Designing a minibinder for SecB

The target is the protein-export chaperone SecB from Staphylococcaceae.

Target sequence: MSGELKFLNYEIEELYYRNDVNQNLKNNKMTPSLECSILQNENDKLKFKIRLKIDLGDEEFKKYDFHAIACIIGDFEIREESEYNLIPNAIAMLFPYIRSLISDLTSKGNKKPIILPPININELLRNAEIDKTEN

Starting binder: MEKFKMLFVIKSSEEGDPEKLNKFNFKFKVIFENEKILEEQKDKFIKQAPKHAEEIEKIFEEAKKNGLKMSIAEYLKLLRLIKQ

Predicted starting complex, target first:
Amino acid sequence: MSGELKFLNYEIEELYYRNDVNQNLKNNKMTPSLECSILQNENDKLKFKIRLKIDLGDEEFKKYDFHAIACIIGDFEIREESEYNLIPNAIAMLFPYIRSLISDLTSKGNKKPIILPPININELLRNAEIDKTEN
Amino acid sequence: MEKFKMLFVIKSSEEGDPEKLNKFNFKFKVIFENEKILEEQKDKFIKQAPKHAEEIEKIFEEAKKNGLKMSIAEYLKLLRLIKQ
């Protein structure tokens, strides 16, 4: 059933990068925060927004010596309510944009840039299936 | 101006190397905004797959007991049920 999900537009809601040049933190392991919010139009059940946010680092520079945030929001439309199975596809459409934004943000400092690898939607689904079977 | 309500959030936070996000052992969770929205979503899934209503109700009842959260595996199962 082709053409059931329409990607209409995306906008950048937030880009933030701050670097603490006074710290020399080595061997940094991160706990990146990845959030994907699904919002439905109150007057049109077929119109959705998907808000994708990546938050890396530490606002107070206690554990990491930088902080980067990229947040985008995409406008989508589905043809019928049974198209909820297309939400993972919509996320996959947005992810390349936010990956590029994060790489660009972190490449501007005097420190090693953070280059996010692609997240493969098939690997996400495969990992979810393995989790269910092993538990 | 159009108004949008949040239905749910898919989120994960796992310590690791940020250059290898697809290799993190991500434990994604689906978190519903409130109980009313959770019940509305349950009814939507049941309407789309009435022959699976008992299984759908079981999944959503467990989510309600677990703080309005379901695993990504349970969410993907719901998606598969409505495709049948």

Every structure and outcome here comes from computation, and no binding has been measured.

1. Do the binder swaps Ile10Lys and Leu76Met improve recognition of the target? Result: No, predicted recognition worsens sharply. In the parent, strand residue Ile10 forms a backbone hydrogen bond with target Cys36, and helix residue Leu76 rests against target Leu125. The candidate has no reliable pose, perhaps because a charge is unwelcome at position 10.

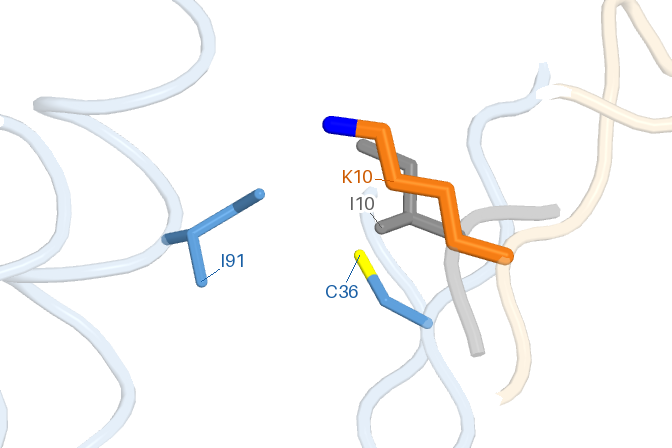
Ile10Lys near target Cys36 and Ile91, with the old side chain gray, the new one orange and target residues blue. Each close-up shows one of several predicted models, with close polar atoms joined by dashes; the discussion ignores those that don't recur across predictions.

2. Would ordering Phe4Tyr with Lys27Asn give us a better binder? Result: Yes, a better one is predicted. Like phenylalanine, the binder's Tyr4 nestles among target Leu39, Gln40, Asn41, Phe48 and Lys49, but it adds a hydrogen bond to Asn41. Loop position 27 has no lasting target contact, so the hydroxyl is the likelier contributor. This becomes the parent.

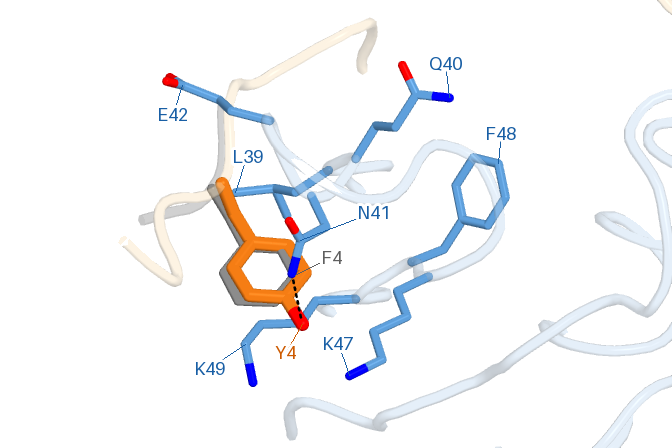
Phe4Tyr among target Leu39, Gln40, Asn41, Phe48 and Lys49.

3. Are Phe28Ser, Lys44Asp and Ala73Gln an upgrade over the parent? Result: No, they are a large predicted downgrade. Small, polar serine gives up the loop phenylalanine's packing against target Leu34 and Leu125. Aspartate loses the lysine's packing and hydrogen bond with target Tyr84, position 73 stays out of contact, and the pose shifts.

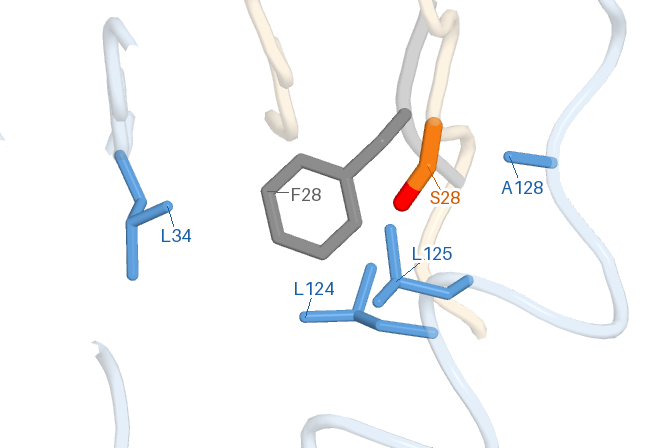
Phe28Ser with target Leu34, Leu124, Leu125 and Ala128.

4. Do Lys3Glu, Ala73Arg and Arg80Tyr improve recognition? Result: No, modelled recognition worsens. Binder position 3 keeps its backbone bond to target Glu42 but now sets one negative charge beside another, a plausible cost. Helix positions 73 and 80 have no stable contact before or after.

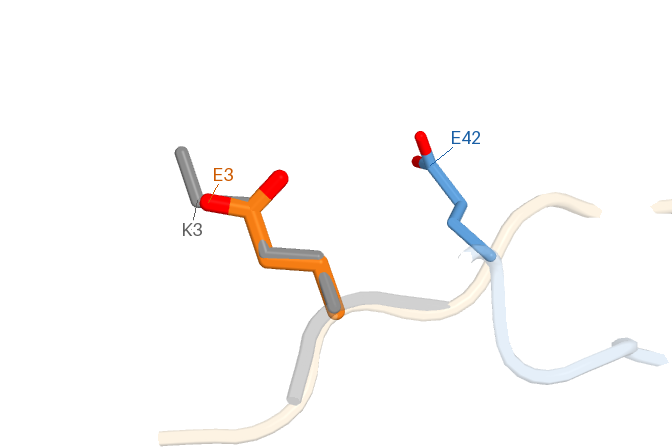
Lys3Glu beside target Glu42.

5. Would Lys11Glu, Leu21Tyr and Ile72Val give us a better binder? Result: No, we expect a worse one. On the binder's strand, a salt bridge to target Glu35 turns into a likely repulsion. Tyrosine in the loop loses the leucine's contact with target Pro117, while valine preserves the packing on target Leu125.

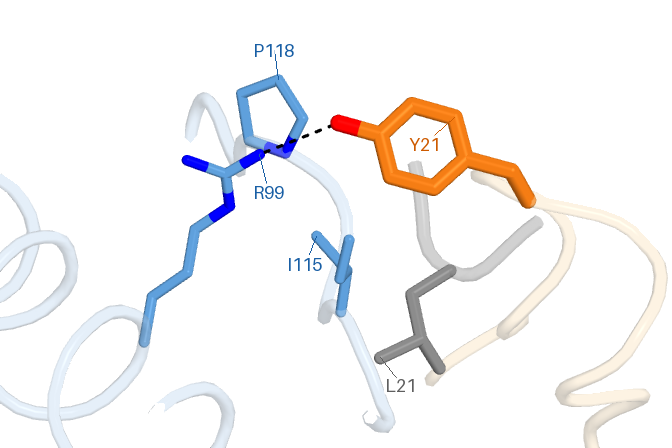
Leu21Tyr with target Arg99, Ile115 and Pro118, the old binder overlaid on the new pose.

6. Are Ser12Gly, Glu15Lys and Ile72Phe an upgrade? Result: No, the predicted downgrade is steep. The parent's Ser12 hydrogen-bonds to the backbone of target Leu34, its Glu15 lies against target Lys29 and Thr31, and its Ile72 meets target Leu125. No dependable pose remains. Placing lysine beside lysine or enlarging position 72 could be responsible, but neither is tested alone.

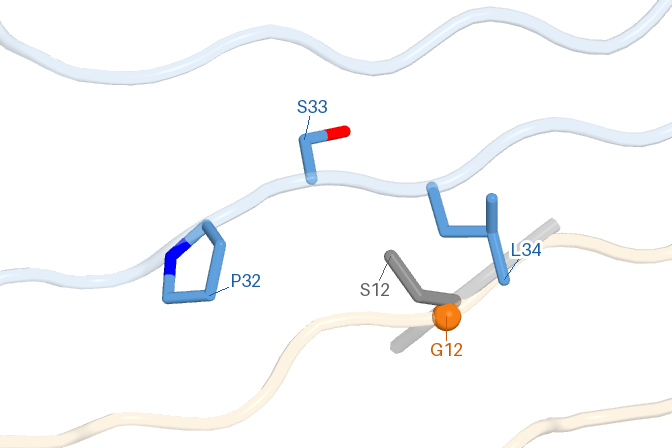
Ser12Gly with target Pro32, Ser33 and Leu34.

7. Do Met6Glu and Asn22Gly improve recognition? Result: No, predicted recognition is much worse. The binder's Met6 lies across target Ser37 and Leu39, whereas glutamate reaches only Leu39 and brings a charge to a site that may prefer a nonpolar group. Glycine also gives up the loop asparagine's packing on target Pro117 and Ile119.

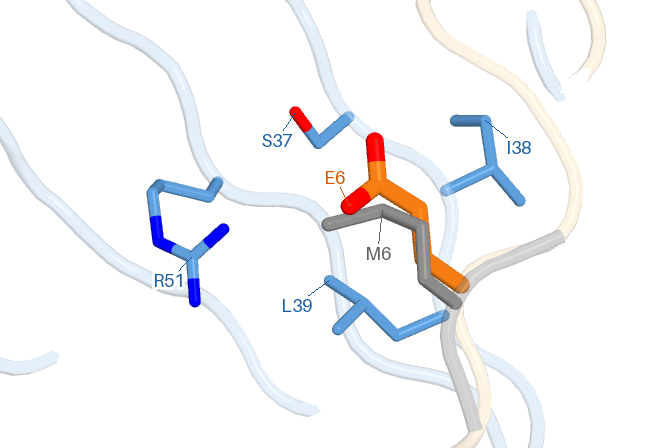
Met6Glu with target Ser37, Ile38, Leu39 and Arg51.

8. Would Lys3Ser, Leu79His and Arg80Ser be a better order than the parent? Result: No, the prediction is a worse binder. The binder's Ser3 gains a hydrogen bond to target Glu42, and position 80 remains out of contact. On the helix, histidine keeps the leucine's contacts with target Asn85 and Pro88 but loses Tyr84, which may outweigh that gain.

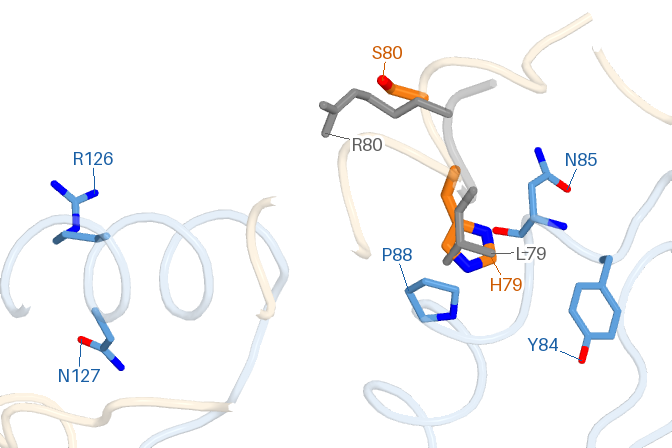
Leu79His and Arg80Ser with target Tyr84, Asn85, Pro88, Arg126 and Asn127.

9. Are Phe24Thr and Leu79Tyr an upgrade? Result: No, they are a major computed downgrade. Threonine only grazes target Leu124, where the loop phenylalanine packs. Tyrosine touches target Tyr84 and Asn85 but misses Pro88. Both rings tried at binder position 79 cover less of this patch, suggesting that leucine's shape suits it better.

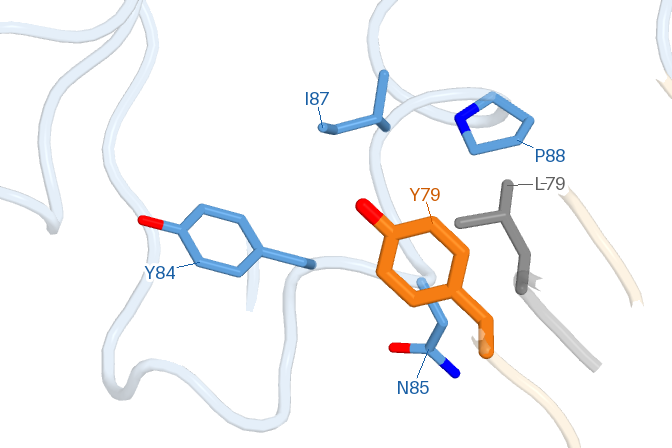
Leu79Tyr with target Tyr84, Asn85, Ile87 and Pro88.

10. Do Lys11Tyr, Asn22Val and Tyr75Met improve recognition? Result: No, predicted recognition falls greatly. The swaps remove the salt bridge to target Glu35, alter the loop residue against target Pro117 and Ile119, and replace a helix tyrosine that just brushes target Ile87. With no trustworthy pose, the contacts cannot identify the cause.

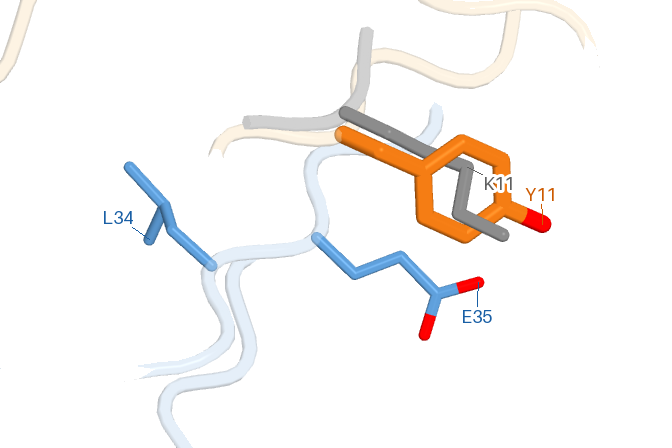
Lys11Tyr with target Leu34 and Glu35.

11. Would Tyr4Phe, Leu7Ile and Asn22Leu give us a better binder? Result: No, a far worse one is predicted, with no convincing pose. Binder position 4 loses the hydroxyl that suits target Asn41, but the starting design docks with phenylalanine there. That points toward the other swaps, at strand position 7 against target Ile38 and Gln40, and loop position 22 against target Pro117.

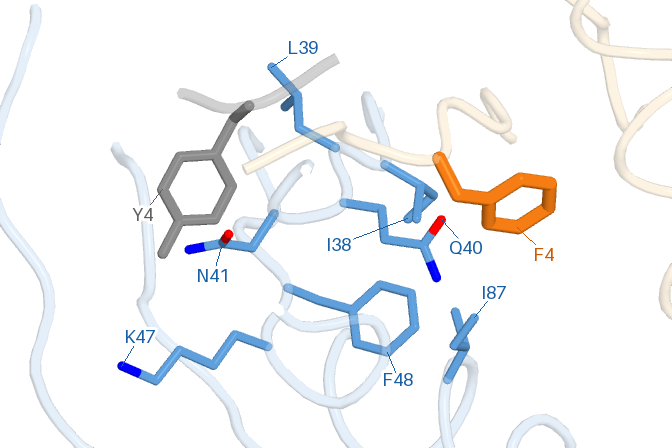
Tyr4Phe near target Leu39, Asn41 and Phe48, the candidate overlaid on the parent's pose.

12. Are Phe8Pro, Glu14Tyr and Glu19Asp an upgrade? Result: No, the modelled downgrade is large, and the pose is unresolved. The parent's Phe8 both packs on target Ile38 and pairs with its backbone, while the two loop glutamates hardly reach the target. Proline lacks an amide hydrogen and probably disrupts the strand pairing.

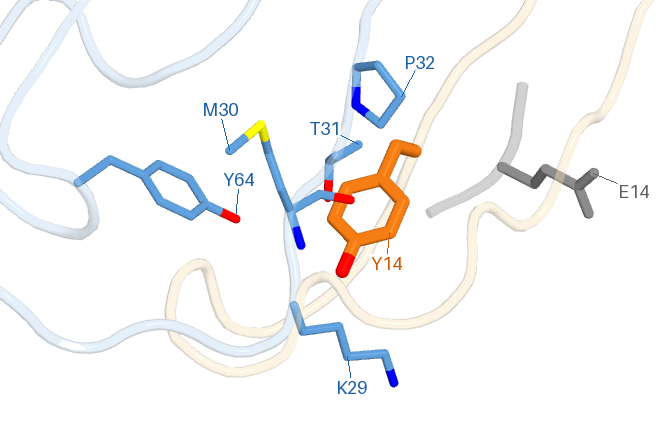
Glu14Tyr near target Lys29, Met30, Thr31 and Pro32, the candidate overlaid on the parent's pose.

13. Do Gln48Leu and Glu74Asp improve recognition? Result: Yes, predicted recognition improves. On the binder's first helix, glutamine touches target Glu81, while leucine reaches Ser82 as well. Position 74 makes no persistent contact, so the broader packing is the likelier explanation, although binder Leu76 loses touch with target Leu125. Both swaps enter the parent.

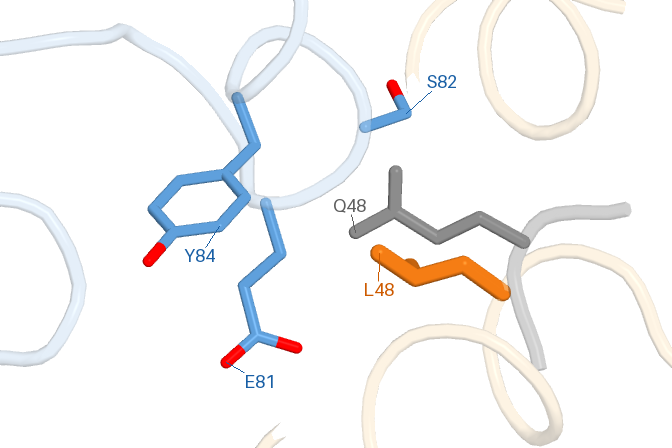
Gln48Leu with target Glu81, Ser82 and Tyr84.

14. Would Ile10Ser, Glu15Asp and Asn25Leu give us a better binder? Result: No, we expect a much worse one, and no reliable pose emerges. Binder position 15 shortens beside target Lys29, and position 25 has no regular contact to lose. As in the first candidate, a polar residue replaces isoleucine opposite target Cys36, hinting that this site needs a hydrophobic side chain.

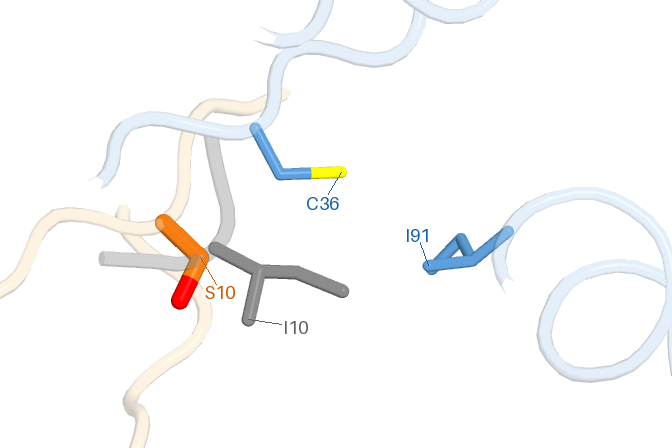
Ile10Ser with target Cys36 and Ile91.

15. Are Met6Pro, Gly16Phe and Leu68Gly an upgrade? Result: No, they are a predicted downgrade. The new loop phenylalanine keeps the backbone bond to target Met30 and spreads over target Met30, Pro32, Ile114, Leu116 and Pro117. However, proline, which trades target Ser37 for Leu39, may strain the binder's strand. Glycine at 68, away from the target, may loosen the fold.

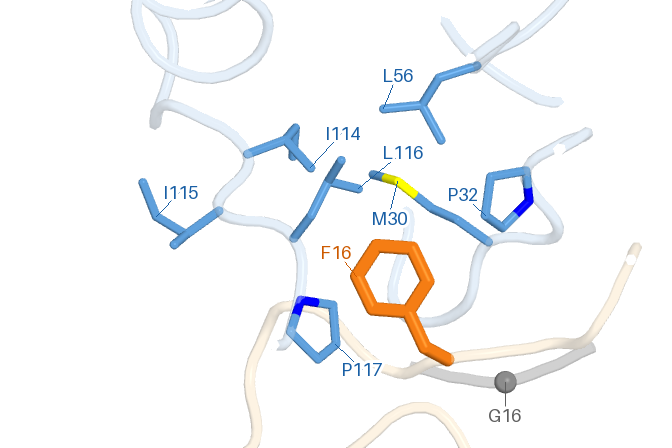
Gly16Phe with target Met30, Pro32, Ile114, Leu116 and Pro117.

16. Do Tyr4Arg and Asn25Ala improve recognition? Result: No, computed recognition drops steeply, leaving no credible pose. Binder position 25 is not a steady contact, so suspicion falls on position 4. Flexible, charged arginine probably cannot replace a ring that sits against target Leu39 and Phe48, close to the positive Lys49.

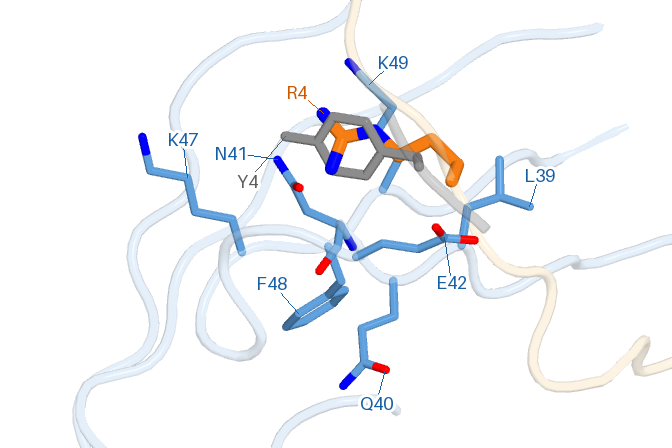
Tyr4Arg among target Leu39, Asn41, Lys47, Phe48 and Lys49.

17. Would Ile10Leu and Ser13Val be worth ordering over the parent? Result: No, a worse binder is predicted. Leucine keeps the backbone bond to target Cys36 and adds packing there, so this hydrophobic replacement still docks. Valine, though, cannot make the serine's hydrogen bond to the backbone of target Pro32, which may explain the decline.

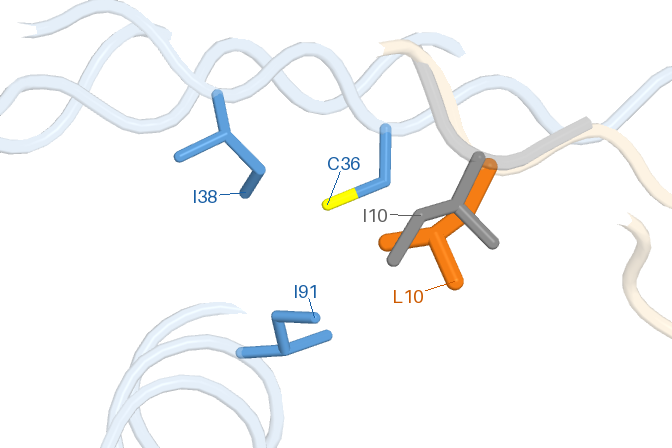
Ile10Leu with target Cys36, Ile38 and Ile91.

18. Are Met6Leu, Gly16Val and Ile72Leu an upgrade? Result: Yes, they are a predicted upgrade. The binder's Leu6 retains the contact with target Ser37. Its Val16 keeps the backbone bond to target Met30 and adds nonpolar packing on Met30 and Pro32, a plausible source of the gain. Its Leu72 leaves target Leu125 and only skims Leu124. All three swaps carry forward.

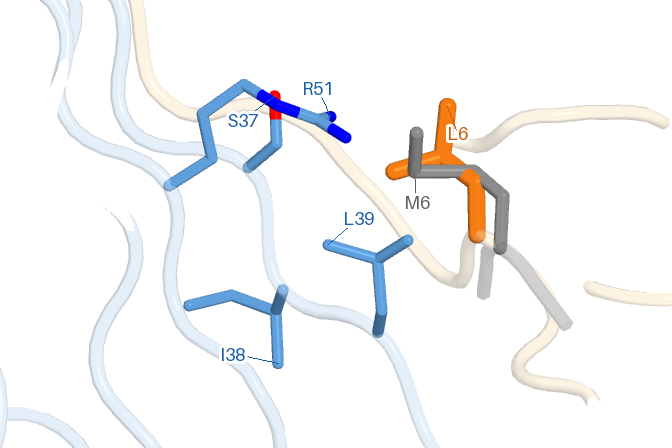
Met6Leu with target Ser37, Ile38, Leu39 and Arg51.

19. Do Lys11Phe, Ser12Gly and Asn22Lys improve recognition? Result: Yes, predicted recognition improves. This parent's Lys11 touches target Glu35 without a salt bridge, and phenylalanine extends that packing to Ser33. Glycine keeps the backbone bond to target Leu34, so it need not have caused candidate 6's decline, and position 22 stays marginal. Binder Ser13 and Glu14 gain hydrogen bonds to the backbone of target Pro32, perhaps securing the strand's end. The swaps are kept and share the credit.

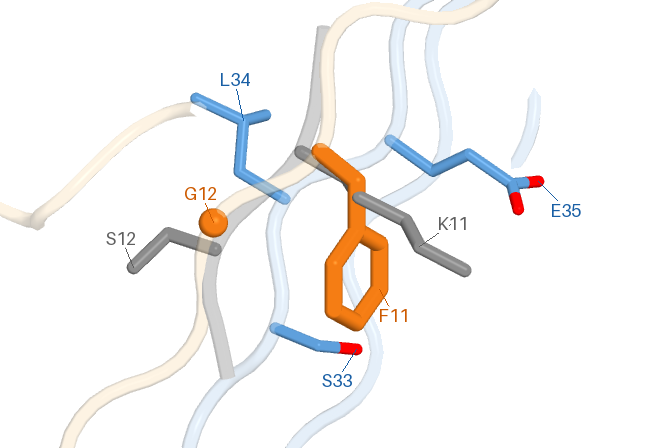
Lys11Phe and Ser12Gly with target Ser33, Leu34 and Glu35.

Candidate 19 is the best overall, with a confidently modelled interface and far better predicted binding than the start. It carries Phe4Tyr, Met6Leu, Lys11Phe, Ser12Gly, Gly16Val, Asn22Lys, Lys27Asn, Gln48Leu, Ile72Leu and Glu74Asp.

Final binder: MEKYKLLFVIFGSEEVDPEKLKKFNFNFKVIFENEKILEEQKDKFIKLAPKHAEEIEKIFEEAKKNGLKMSLADYLKLLRLIKQ

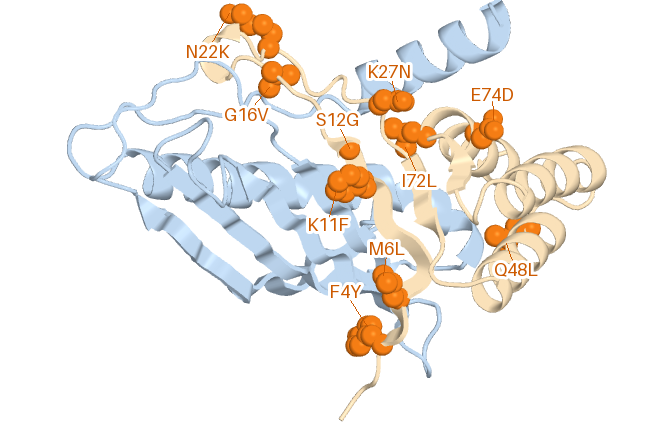
The final complex, with the target pale blue, the binder pale orange and side chains that differ from the start as orange spheres.

What does this target want? The predictions favor a binder strand and its flanking loops, positions 3 to 16, paired by backbone hydrogen bonds along the target from Glu42 to Met30. Along that stretch, they favor tyrosine at binder position 4, whose ring packs on target Phe48 and which hydrogen-bonds to Asn41. They also favor hydrophobic side chains at binder positions 6, 8, 10 and 16, and a hydrogen-bonding serine at 13. Phenylalanine at 11 works in the company of glycine at 12.

Beyond the strand, the favored designs keep binder Phe24 and Phe28 against the hydrophobic surface around target Leu34. From the helices, binder Leu48 meets target Glu81 and Ser82, Lys44 meets target Tyr84, and Leu79 meets target Asn85 and Pro88.

The predictions argue against proline in the strand, acidic residues facing target Glu35 or Glu42, arginine at binder position 4, polar residues at 10, rings at 79 and small polar replacements for the loop phenylalanines. Since every candidate combines swaps, these preferences remain inferences.